A phenylalanine on a loop of the target, a DUF1871 family protein from Clostridiaceae, was the landmark of this binding site, with a nanobody's side chains gathered around its ring. Every structure and outcome here was computed, and none was tested by experiment.

Target sequence: MREILDFNTVKKHIDEWDPIDLLAFCPNDEYDGESRMIVDSFHKENDLGKLIYNIFRESFGESTFRKSLEECNQVAQKIMKSIKDLKYKIR

Starting nanobody: DVQLVESGGGLVQPGGSLRLSCAASESISSIPILAWYRQGPGEQRELVAVIFKDGTAYYADSVKGRFTISRDNAKNMVYLLMSNLRPEDTAVYYCNRYNGEPWGQGTQVTVSS

Numbering runs sequentially along each chain, rather than by an antibody scheme. In the starting model, that phenylalanine, Phe25, met the binder's framework residues Leu47 and Ala60, along with Val50 and Tyr58 of CDR2. The binder's Phe52 lay against target Cys26 and Glu30, CDR1 covered target Leu22 and Phe60, and CDR3 hydrogen-bonded to target Ile20, Asp21 and Arg66. Each candidate carried one swap in the best design so far, called the parent.

## Candidate 1: I33L

The binder with I33L was predicted to be comparable to the parent, and the swap was not kept. At this CDR1 position, leucine rested on target Leu22 and Phe60 just as isoleucine had, as suits a side chain of equal size and greasiness. The backbone of binder Tyr98 also gained a hydrogen bond to target Thr64, with no evident benefit.

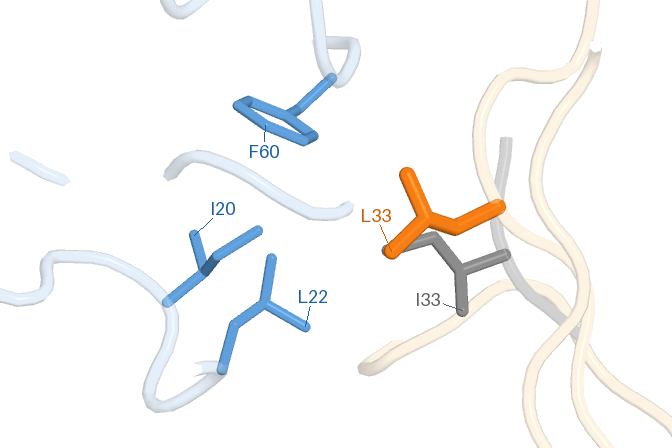
I33L, with the old side chain in gray, the new one in orange, and target Ile20, Leu22 and Phe60 in blue. The close-ups each come from a single predicted structure, whose polar contacts are dashed; only those that persist from model to model count as bonds in the text.

## Candidate 2: Y58K

The Y58K variant looked like a worse binder than the parent in the modelling. Tyr58 of CDR2 had lain across target Phe25, Cys26 and Pro27 while hydrogen-bonding to Glu30. The lysine variant could not be placed reliably. Lysine can pair with a glutamate, but a thin, charged chain was probably a poor substitute for a broad ring.

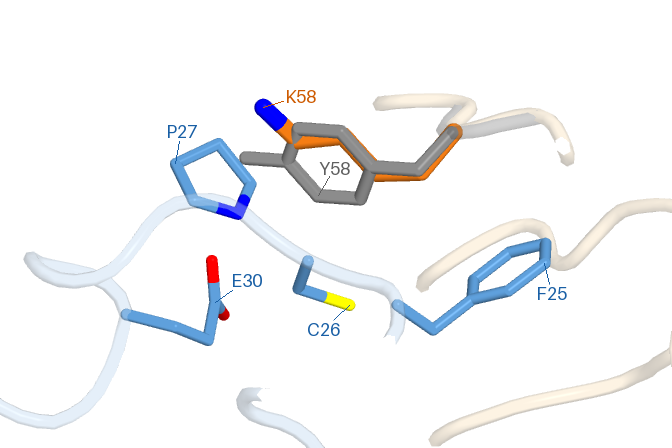
Y58K laid onto the parent's pose, beside target Phe25, Cys26, Pro27 and Glu30.

## Candidate 3: Y58E

Relative to the parent, Y58E made the predicted interaction weaker. No dependable pose emerged, but glutamate would have given up the ring's packing and brought a negative charge near target Glu30. Since both charges fared worse here, losing tyrosine was the likelier common cause.

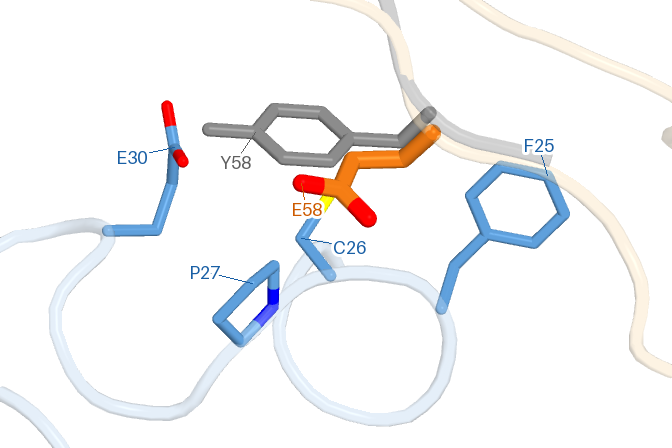
Y58E with target Phe25, Cys26, Pro27 and Glu30.

## Candidate 4: Y98E

With Y98E, the binder was predicted to hold the target far less firmly. Tyr98 of CDR3 had hydrogen-bonded to the backbone of target Ile20 and Asp21 while pressing against Ile20 and Leu22. The variant's position was uncertain. Glutamate is shorter and normally cannot donate a side-chain hydrogen bond, so it probably replaced neither the polar contacts nor the greasy ones.

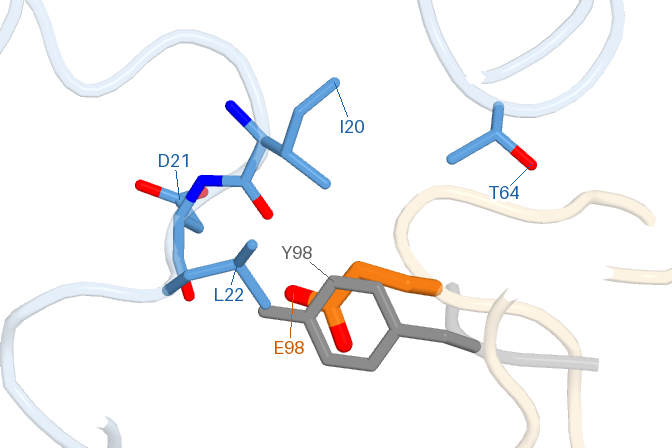
Y98E with target Ile20, Asp21, Leu22 and Thr64.

## Candidate 5: G100Q

G100Q came out as a neutral change in the predictions and was left behind. Gly100 of CDR3 had only grazed target Arg66, whereas glutamine leaned on target Ser63 and hydrogen-bonded to its backbone. The cost of pinning down a flexible, polar side chain may have cancelled the gain.

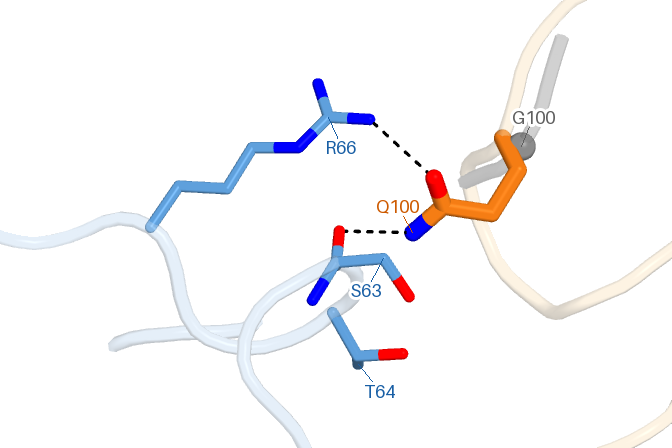
G100Q with target Ser63, Thr64 and Arg66.

## Candidate 6: F52N

The binder with F52N was a far weaker predicted hit than the parent. Phe52 of CDR2 had rested on target Cys26 and Glu30, and no trustworthy complex was obtained with asparagine. A small amide presumably left bare much of the surface the ring had covered.

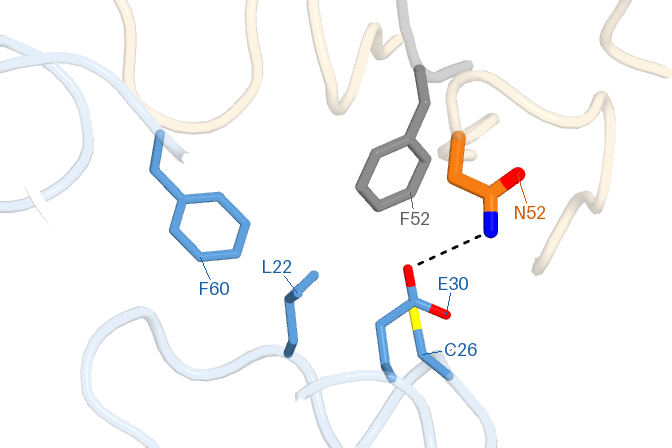
F52N with target Leu22, Cys26, Glu30 and Phe60.

## Candidate 7: F52Y

As modelled, the F52Y variant looked like a worse binder than the parent. Tyrosine kept the ring that had met target Cys26 and Glu30, which may explain why it cost less than asparagine. Its pose was unsettled, but the added hydroxyl may have lacked room or a hydrogen-bonding partner.

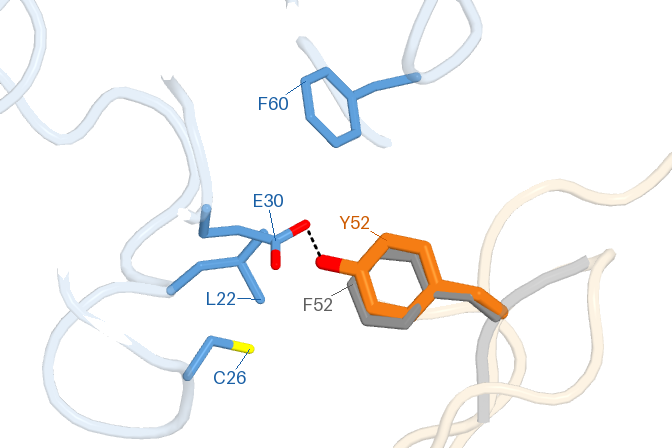
F52Y with target Leu22, Cys26, Glu30 and Phe60.

## Candidate 8: V50I

V50I strengthened the predicted interaction, and this candidate became the parent. Valine and isoleucine at this CDR2 position both touched target Phe25, so the extra carbon plausibly made a snugger fit against the ring. The backbone of binder Tyr98 also gained a hydrogen bond to target Thr64, though that same bond had brought no clear advantage with I33L.

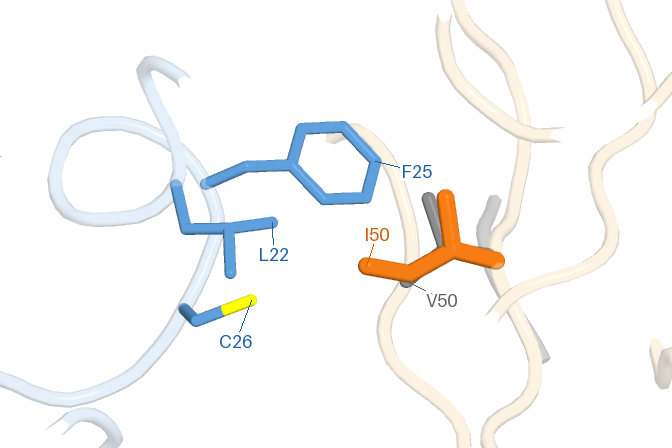
V50I with target Leu22, Phe25 and Cys26.

## Candidate 9: G100V

With G100V, the binder was expected to hold the target about as firmly as the parent, which stayed in place. Valine settled against target Ser63, where glycine had only brushed Arg66. Elsewhere, binder Phe52 picked up target Leu22, while the backbone bond from binder Tyr98 to target Thr64 disappeared. These shifts may have offset one another.

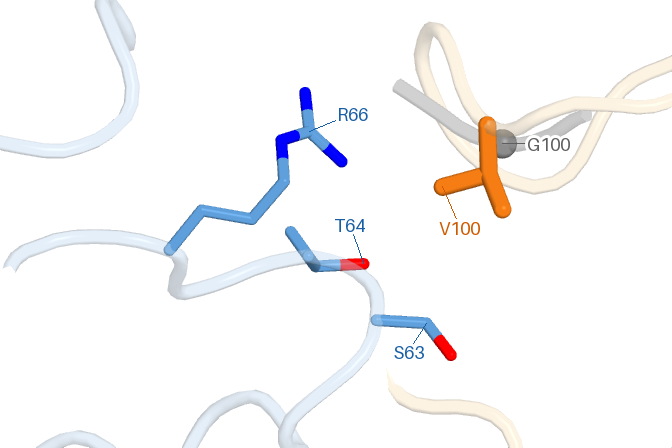
G100V with target Ser63, Thr64 and Arg66.

## Candidate 10: I50Y

I50Y was a large computed setback. Isoleucine had sat against target Phe25, and the tyrosine variant found no convincing pose. With binder Leu47, Tyr58 and Ala60 already around that ring, another aromatic side chain probably overcrowded the space.

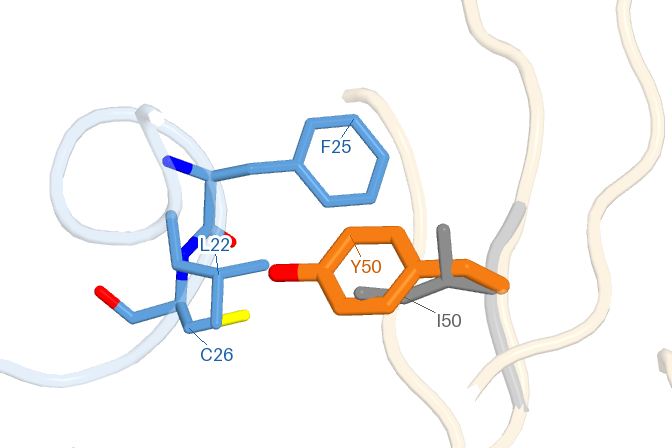
I50Y laid onto the parent's pose, beside target Leu22, Phe25 and Cys26.

## Candidate 11: N99V

The binder with N99V was predicted to be on a par with the parent and was not carried forward. Asn99 of CDR3 had hydrogen-bonded to target Arg66 through its backbone, whereas valine only skimmed target Ser63 and Arg66. That bond apparently mattered little in this parent.

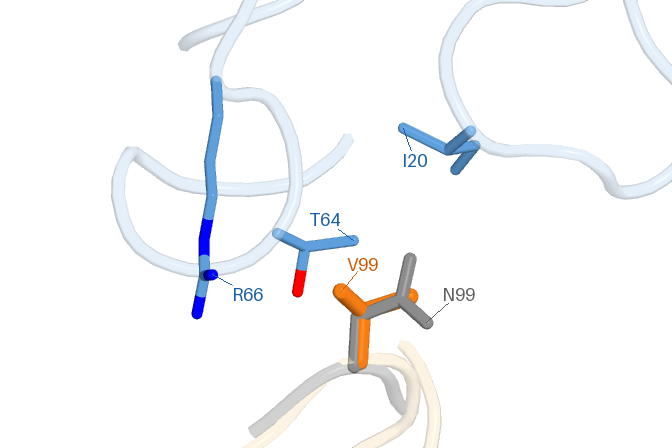
N99V with target Ile20, Thr64 and Arg66.

## Candidate 12: F52D

The F52D variant looked like a far worse binder than the parent in the predictions. It could not be positioned with confidence. Like asparagine, aspartate removed the ring that had covered target Cys26 and Glu30, and its charge may also have repelled that glutamate.

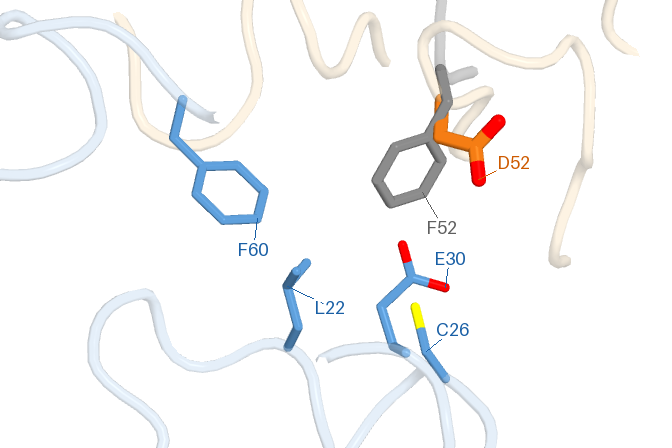
F52D with target Leu22, Cys26, Glu30 and Phe60.

## Candidate 13: I33F

Relative to the parent, I33F made the modelled interaction much weaker. Isoleucine had nestled against target Leu22 and Phe60, while phenylalanine gave no reliable arrangement. Since leucine had been tolerated and all three are hydrophobic, the ring's bulk or rigid shape was the likely problem.

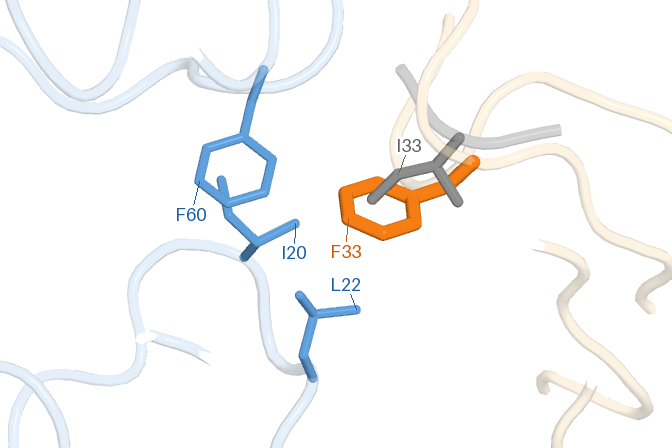
I33F with target Ile20, Leu22 and Phe60.

## Candidate 14: Y98Q

With Y98Q, the binder's predicted grip was far looser than the parent's. Tyrosine had bonded to the backbone of target Ile20 and Asp21 and covered Ile20 and Leu22, but glutamine's contacts could not be established. Glutamine is uncharged and can donate hydrogen bonds, yet it suffered as glutamate had, suggesting that the site needed tyrosine's reach and aromatic surface.

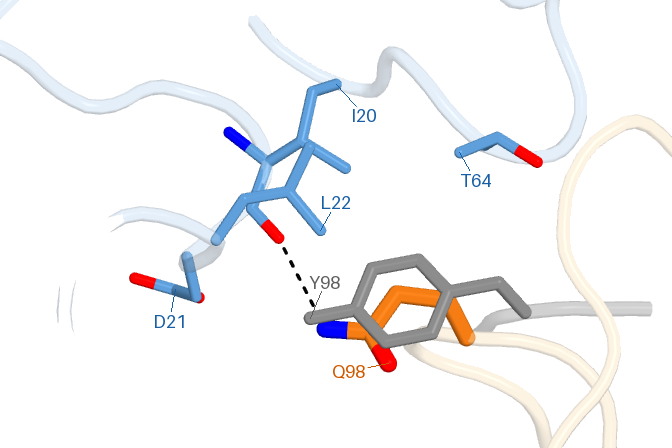
Y98Q with target Ile20, Asp21, Leu22 and Thr64.

## Candidate 15: Y58W

Y58W amounted to a large predicted setback. In this parent, Tyr58 still lay on target Phe25, Cys26 and Pro27, though without its earlier hydrogen bond to Glu30. Tryptophan left the pose in doubt. Being aromatic was evidently not enough, and the double ring may have been too wide for this stretch of loop.

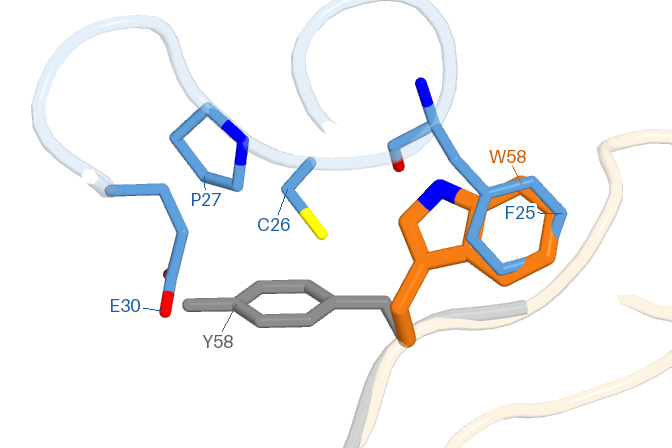
Y58W laid onto the parent's pose, beside target Phe25, Cys26, Pro27 and Glu30.

## Candidate 16: I50M

The binder with I50M was a weaker computed hit than the parent. Methionine kept isoleucine's contact with target Phe25 and reached on to Leu22 and Cys26, while binder Tyr98 lost its backbone bond to target Thor64. Touching more of the target did not help, perhaps because a long, flexible chain fitted less neatly than a compact, branched one.

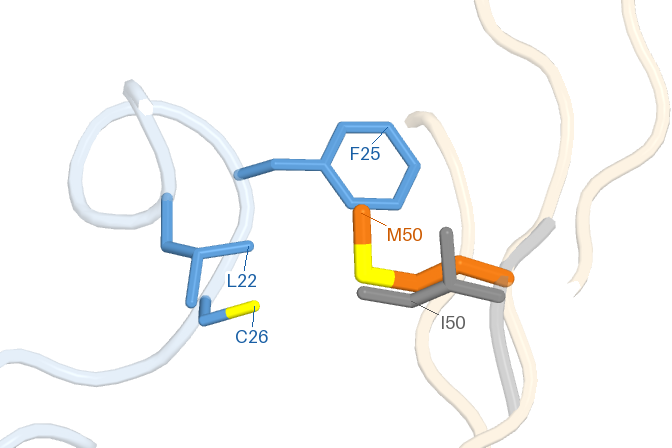
I50M with target Leu22, Phe25 and Cys26.

## Candidate 17: R97Q

The R97Q variant looked like a better binder in the modelling and became the parent, with V50I retained. Arg97 of CDR3 had hydrogen-bonded to target Ser63, which glutamine scarcely reached. The gains lay nearby: binder Asn99 came to rest on target Thr64, and binder Glu101 formed a salt bridge with target Arg66. Removing a long, positive side chain may have let CDR3 settle closer to a target loop that carried its own arginine.

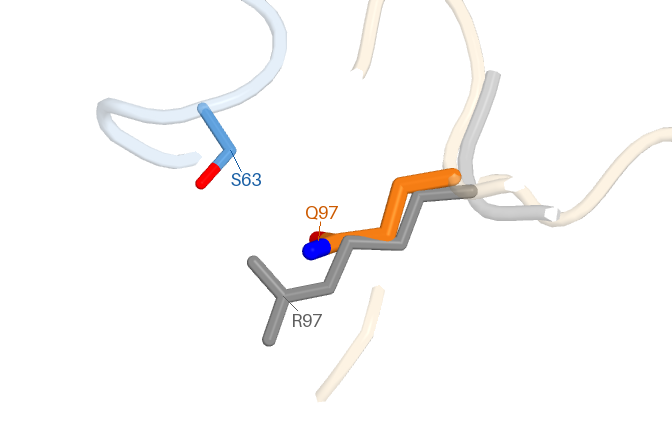
R97Q with target Ser63.

## Candidate 18: G100A

Relative to the parent, G100A made the predicted interaction stronger, and the swap was kept. Glycine had made only glancing contact with target Ser63 and Arg66, whereas alanine sat against Ser63. A methyl group may have filled a small gap while steadying CDR3. Glutamine and valine had also reached Ser63 without benefit, but in parents that still had Arg97, so the difference could reflect size, context or both.

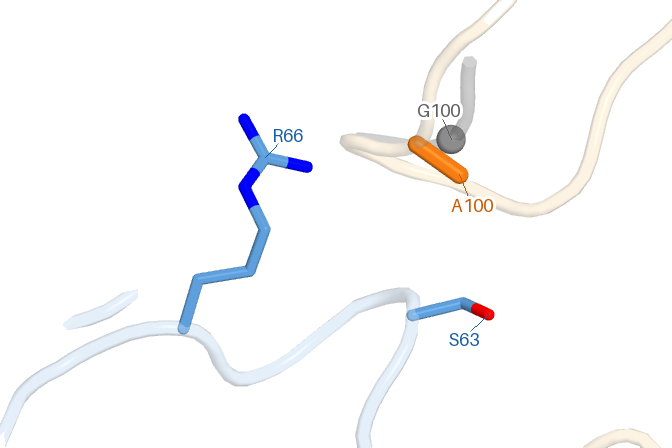
G100A with target Ser63 and Arg66.

## The final design

The best design overall was V50I/R97Q/G100A, predicted to be a far better binder than the starting nanobody.

Final sequence: DVQLVESGGGLVQPGGSLRLSCAASESISSIPILAWYRQGPGEQRELVAIIFKDGTAYYADSVKGRFTISRDNAKNMVYLLMSNLRPEDTAVYYCNQYNAEPWGQGTQVTVSS

Its interface was modelled with moderate confidence. The original packing around target Phe25, Leu22 and Phe60 remained, and binder Pro32 touched target Ser59 as well as Phe60. In CDR3, Tyr98 and Asn99 hydrogen-bonded to target Thr64, and Asn99 kept its backbone bond to target Arg66. The salt bridge seen after R97Q was not among the final contacts.

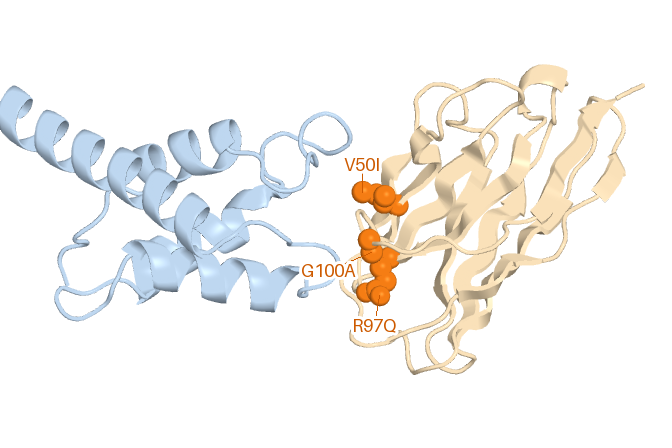
The final complex, with the target in pale blue, the binder in pale orange and the V50I/R97Q/G100A side chains as orange spheres.

## What this target wants

The predictions favored a binder built on Phe52, Tyr58 and Tyr98. Phe52 offered a plain ring to target Cys26 and Glu30, Tyr58 covered target Phe25 through Pro27, and Tyr98 combined packing with hydrogen bonds to the backbone of target Ile20 and Asp21. Every replacement tried at these positions fared worse, whether charged, an amide or another aromatic.

Beside those rings, the models preferred compact, branched hydrophobic side chains: isoleucine at binder position 50 against target Phe25, and isoleucine or leucine at 33 against target Leu22 and Phe60. They argued strongly against the rings tried at these two positions, and less strongly against methionine at 50.

The part of CDR3 facing target Ser63, Thr64 and Arg66 was more forgiving. Binder position 99 accepted asparagine or valine, and longer or branched side chains at 100 brought no clear gain. Here the predictions favored glutamine over arginine at 97 and, alongside it, a small alanine at 100.